The target was a type II toxin-antitoxin system PemK/MazF family toxin from Jiangella.

Target sequence: MNPGELWSLEDGNTRLVLSHPTYNASKANLVVTCPVVREPRSFQPFAVPISNGHVLADRLMTHPRHWLIEQRGELTDAELAAVHEHLSFLLDL

Starting minibinder: SEEEEELFKNILLMLQLLFSPDPRARRFAKLVAGQHFDVEEGRKEVESNGELRKLVLEFARTGDEKIVRELVKKFSAEEIVLMGVIVMEELQ

The two are predicted to dock like this:
Amino acid sequence: MNPGELWSLEDGNTRLVLSHPTYNASKANLVVTCPVVREPRSFQPFAVPISNGHVLADRLMTHPRHWLIEQRGELTDAELAAVHEHLSFLLDL
Amino acid sequence: SEEEEELFKNILLMLQLLFSPDPRARRFAKLVAGQHFDVEEGRKEVESNGELRKLVLEFARTGDEKIVRELVKKFSAEEIVLMGVIVMEELQ
């Protein structure tokens, strides 16, 4: 499980994995993710466009790794870089 | 409605970033505009809109949220954001 991967929850919703691979594989059973939605209801600055939807980059969540049940794809390097730019601004890095 | 309030908050945030005293915030807001909209084509469509320009300029000078409420009632998010970019660049 690697940063940039798109995974489904049991309810069918999609999450983007952001946490480091070593953290994801750890005994903590935790990952850091953002929601992916097809279309936000209205203009949202932190809704980063990707090929099949939008990453809500300001909606970070740390949750149990096992909530993620099936990998559905991954972001391109350019798409992930765009998400990282939003996170860097949000977190003042 | 909830949707209208969400749009207002997001447009307000976008304009606050575009007119922030922090150049990092202004640069980031311009990046965001380009991610959501075709800036080159969209600028041509909004640049002659005098009412939109006047309201965005007044927000840039006052920070008054009531102006943003008027903007979201009259114009699309794309129109407002792209006029925001135009005005921000003119004030530099």

All structures and binding effects here were computed, and would need experiments to confirm them.

The first mutant changed the binder's Lys73 to Arg in helix 5 and Glu78 to Lys in helix 6, where neither residue steadily touched the target. The predicted binding verdict was neutral. The replacements made no lasting contact either, and the starting design remained the reference, the one to beat.

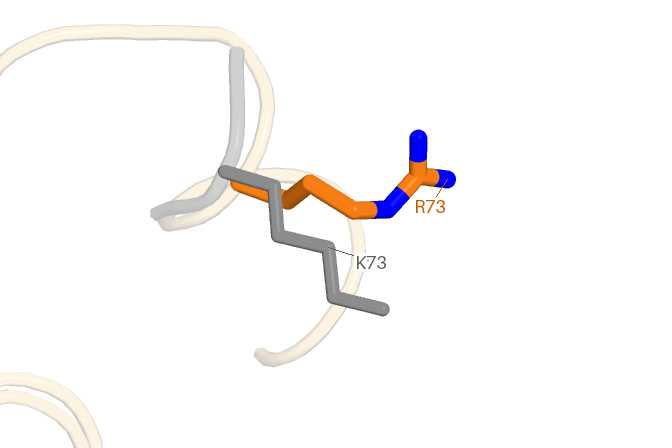
Lys73 to Arg, old side chain gray and new orange, with no target residue near enough to appear in blue. These views use one predicted model apiece and draw its polar contacts as dashes; the text follows the consensus of the predictions, so the two can differ.

In helix 2, Ala25 to Ser and Leu31 to Met altered residues resting against target Phe89 and Glu85, respectively. Carrying both, the binder improved in predicted binding and became the reference. Those contacts persisted, while a salt bridge to target Arg41 passed from binder Glu3 to Glu6. Nothing here clearly explained the gain.

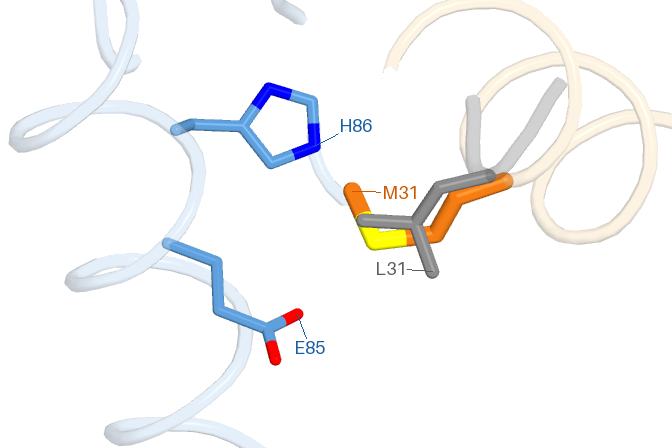
Leu31 to Met beside target Glu85 and His86.

Next came Glu6 to Asp, at that helix 1 salt bridge, and Gln35 to Glu, at a helix 2 hydrogen bond to target His86. The consequence was stronger predicted binding, and both were kept. Both interactions survived, and Glu35 also nestled against target Pro49 and His86. A carboxylate may suit histidine better than an amide does, though neither mutation was tested alone.

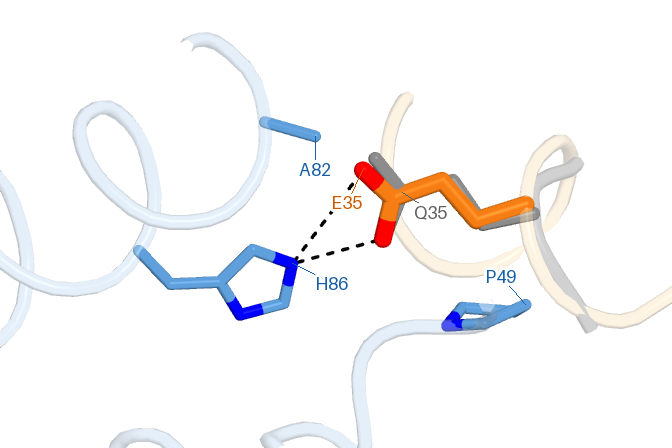
Gln35 to Glu with target Pro49, Ala82 and His86.

Leu17 to Phe changed a helix 1 contact with target Phe89, alongside Leu82 to Ile, off the interface in helix 6. With these, the modelled association seemed to improve, giving a new reference. Phe17 reached both Phe46 and Phe89 of the target, while Ile82 stayed uninvolved, so a larger aromatic cluster was a plausible explanation.

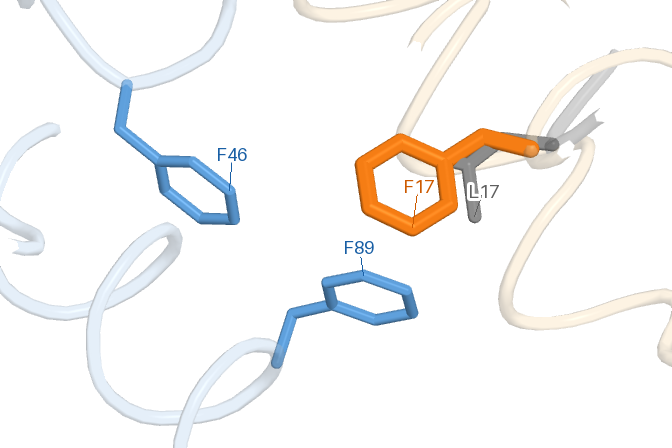
Leu17 to Phe with target Phe46 and Phe89.

Leu7 to Phe and Phe28 to Ser followed. Leu7, in helix 1, touched target Ser42, and Phe28, in helix 2, lay against target Phe46, His86 and Phe89. The computed verdict was strongly unfavorable. Phe7 added target Phe43, but Ser28 retained only Phe89, probably leaving a hollow. Binder Arg24 also lost its hold on target Ser88 and Phe89.

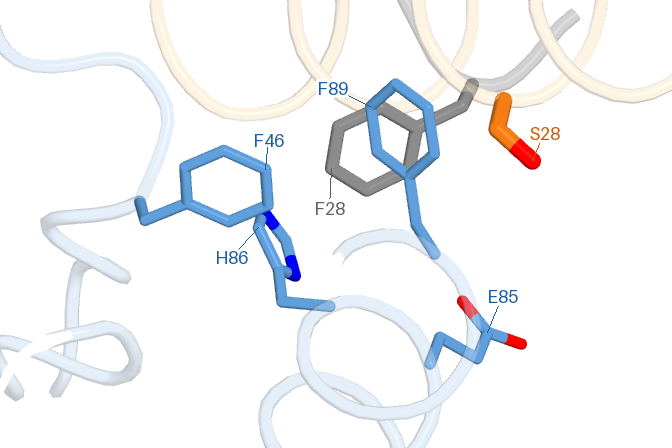
Phe28 to Ser with target Phe46, His86 and Phe89.

Leu7 to Lys revisited the contact with target Ser42, while Phe37 to Ala changed a loop residue lying against target Phe43. Relative to the reference, this binder was impaired in predicted binding. Lys7 only grazed Ser42 and Ala37 had no stable partner, suggesting lost packing at either or both sites.

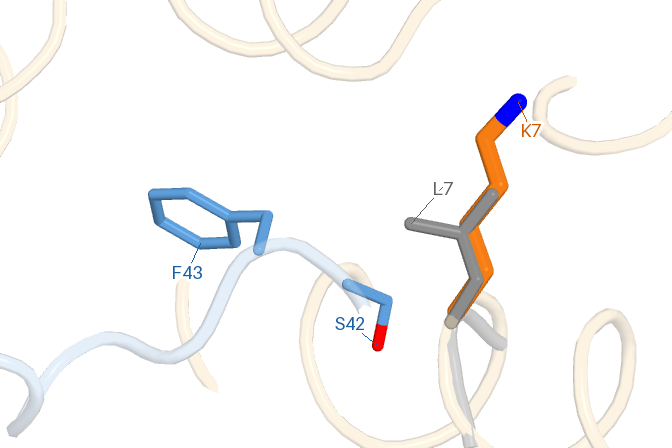
Leu7 to Lys near target Ser42 and Phe43.

Val32 to Leu and Glu35 to Asn changed helix 2 contacts with target Pro45 and His86, respectively. The predicted consequence was much weaker binding. Leu32 reached both residues, but Asn35 hardly met His86, and binder Arg24 lost its hydrogen bonds to target Ser88. The shorter amide probably could not replace the glutamate, and leucine may have added crowding.

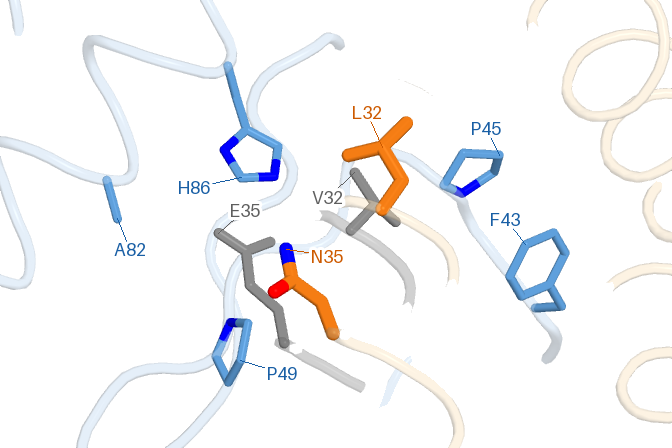
Val32 to Leu and Glu35 to Asn around target Pro45, Pro49 and His86.

Leu13 to Ser replaced a helix 1 residue skimming target Pro45 and Phe46, and Phe28 to Trp enlarged the ring facing target Phe46, His86 and Phe89. With this pair, the modelled association seemed to deteriorate. Ser13 lost touch and Trp28 kept the same partners, but binder Arg24 and Glu35 shed packing contacts, perhaps displaced by the bulkier ring.

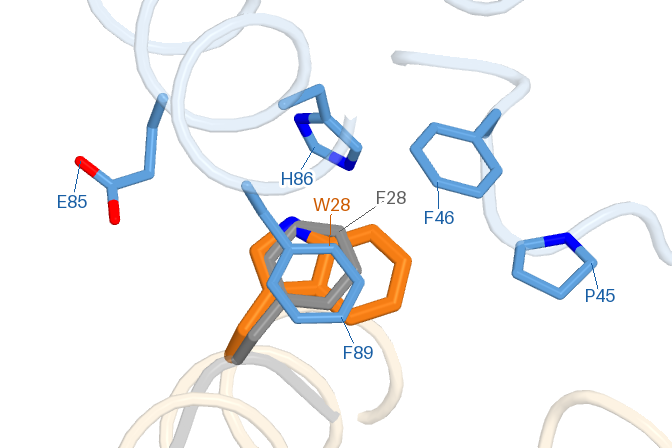
Phe28 to Trp among target Pro45, Phe46, His86 and Phe89.

Phe28 to Ile and Phe37 to Leu removed the rings facing the target's Phe46, His86 and Phe89 patch and its Phe43, respectively. The predicted verdict was heavily unfavorable. No reliable bound arrangement emerged, leaving only the suggestion that aliphatic side chains could not stand in for both rings.

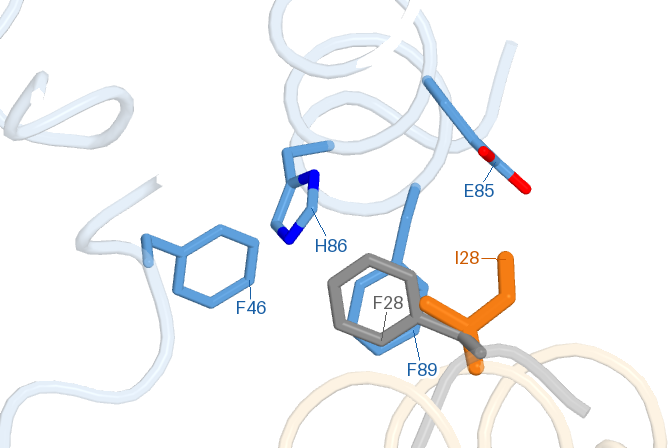
Phe28 to Ile facing target Phe46, His86 and Phe89.

Phe17 to Asn and Phe28 to Leu changed the residues sharing target Phe46 and Phe89. Carrying them, the binder was predicted to bind far worse than the reference. It could not be placed with confidence, plausibly because its half of the aromatic cluster was gone.

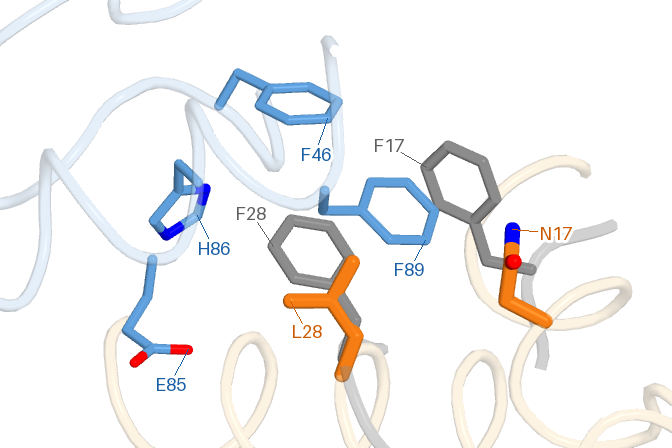
Phe17 to Asn and Phe28 to Leu near target Phe46 and Phe89.

Glu35 to Met changed the partner of target His86. It came with His36 to Thr, at a helix 2 residue that touched target Phe43 and hydrogen-bonded to the backbone of Gln44 and Ala47. The computed consequence was greatly weakened binding. Met35 lay against target Pro49 and His86, and Thr36 against Phe43, but their hydrogen bonds vanished. Packing alone apparently fell short.

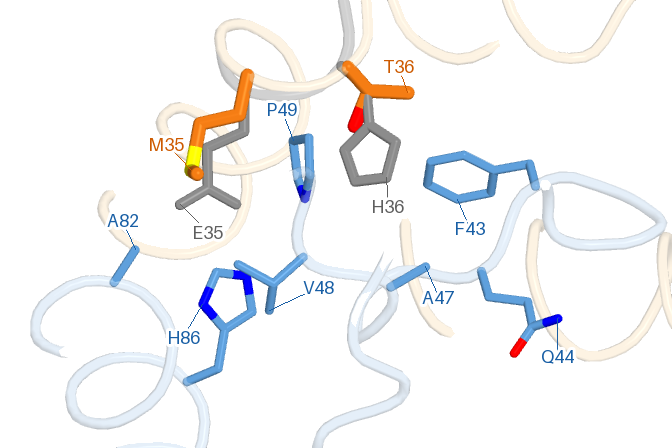
Glu35 to Met and His36 to Thr with target Phe43, Gln44, Ala47 and His86.

Phe28 to Trp returned at the target's aromatic patch, now with Val32 to Met over target Pro45. The modelled association seemed to deteriorate sharply. Trp28 traded target Phe46 and His86 for Glu85, while Met32 spread onto His86 and Phe89. The enlarged neighbors may have competed for space.

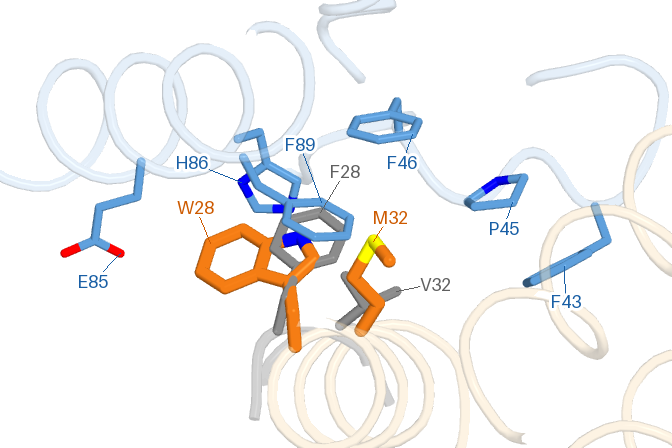
Phe28 to Trp and Val32 to Met with target Pro45, Phe46, Glu85, His86 and Phe89.

Phe17 to His altered the ring against target Phe46 and Phe89, and Glu35 to Thr the hydrogen bond partner of target His86. For this pair, the predicted verdict was very unfavorable. His17 kept only Phe89, and Thr35 touched only target Pro49. A more polar ring and a shorter reach could each have contributed.

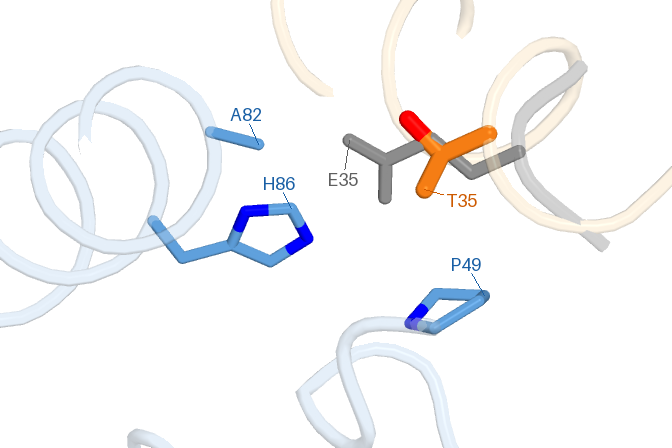
Glu35 to Thr near target Pro49, Ala82 and His86.

Glu35 to Leu and Phe37 to Leu changed contacts with target His86 and Phe43, respectively. With both, the binder was severely impaired in predicted binding. Leu35, whose side chain cannot hydrogen-bond, merely brushed target Pro49 and His86. Leu37 and binder Ala77 both lost Phe43, so the damage likely spanned both sites.

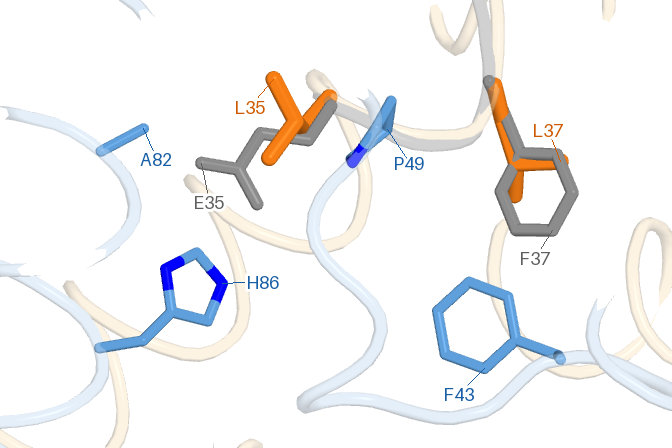
Glu35 to Leu and Phe37 to Leu with target Phe43, Pro49 and His86.

Val32 to Tyr and His36 to Arg enlarged the residues on target Pro45 and along the neighboring backbone, respectively. The consequence was far weaker predicted binding. Both newcomers touched target Phe43 and hydrogen-bonded to the Gln44 backbone, but the Ala47 bond disappeared, as did binder Glu35's packing against His86. The original geometry seemed to matter more than added contact.

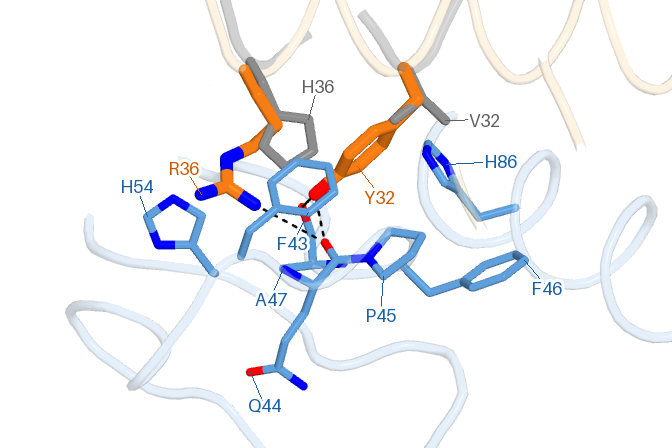
Val32 to Tyr and His36 to Arg along target Phe43, Gln44, Pro45 and Ala47.

Glu3 to Gln neutralized a helix 1 residue that, in this reference, formed a salt bridge with target Arg41, while Val32 to Ile added bulk over target Pro45. The modelled association seemed to worsen. Gln3 scarcely engaged Arg41, and Ile32 gained target His86 as binder Glu35 lost its packing there. Lost charge pairing or crowding could have been responsible.

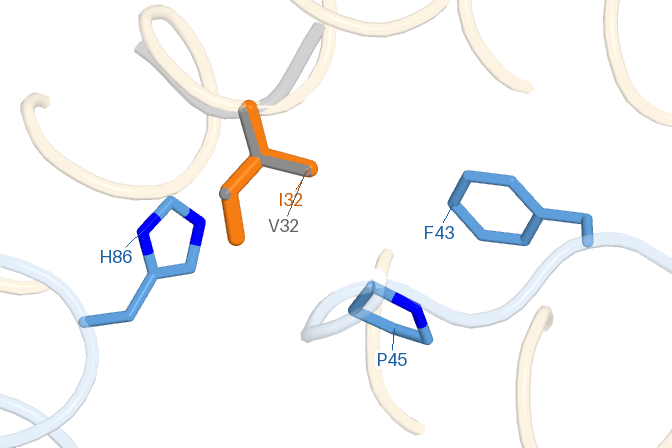
Val32 to Ile beside target Phe43, Pro45 and His86.

Another mutant combined Asn10 to Tyr and Arg24 to Trp. Asn10, in helix 1, hydrogen-bonded to the backbone of target Phe43. Arg24, in helix 2, hydrogen-bonded to target Ser88 and Leu93 and formed a salt bridge with Asp92. The computed verdict was strongly unfavorable. Both rings still lay against the target, but those polar links were lost, probably at a cost that packing could not repay.

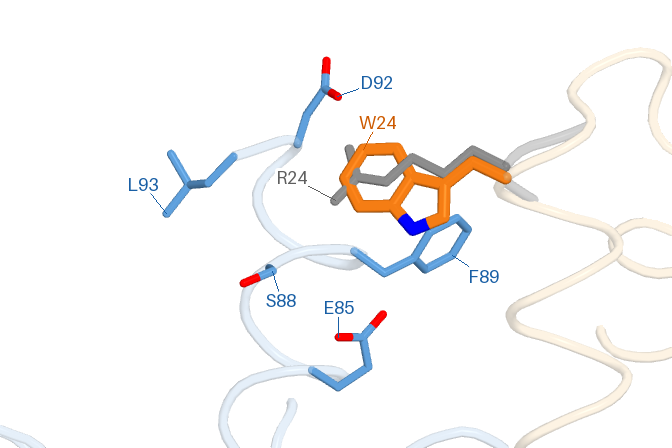
Arg24 to Trp with target Ser88, Phe89, Asp92 and Leu93.

The best design was therefore the fourth mutant, carrying Glu6 to Asp, Leu17 to Phe, Ala25 to Ser, Leu31 to Met, Gln35 to Glu and Leu82 to Ile. Its interface was modelled confidently, and its predicted binding was far better than the starting design's.

Final sequence: SEEEEDLFKNILLMLQFLFSPDPRSRRFAKMVAGEHFDVEEGRKEVESNGELRKLVLEFARTGDEKIVRELVKKFSAEEIVIMGVIVMEELQ

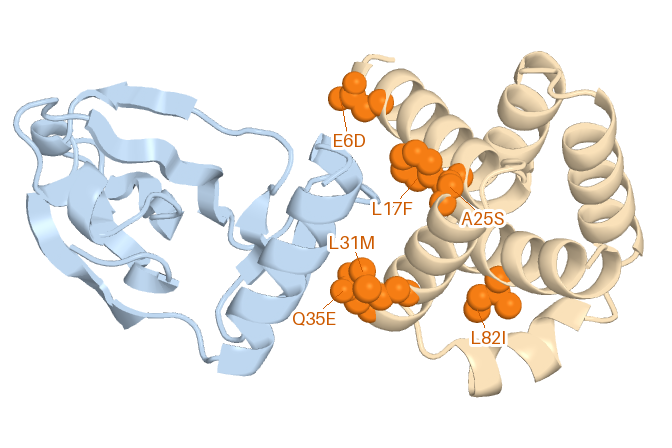
The final complex, target pale blue and binder pale orange, with side chains changed from the start as orange spheres.

Against this target, the predictions favored phenylalanines at binder positions 17 and 28 to meet target Phe46 and Phe89, and another at 37 to cover target Phe43 alongside binder Ile11, Met14, Ala77 and Val81. They also favored well-placed polar side chains: Asn10 and His36 for the target backbone between Phe43 and Ala47, Glu35 for target His86, Arg24 for target Ser88 and Asp92, and an acid near target Arg41.

Because mutations came in pairs, each position's role remained an inference. Still, the predictions argued against going larger than valine at binder position 32, shrinking or enlarging Phe28, or trading hydrogen bonds for hydrophobic bulk.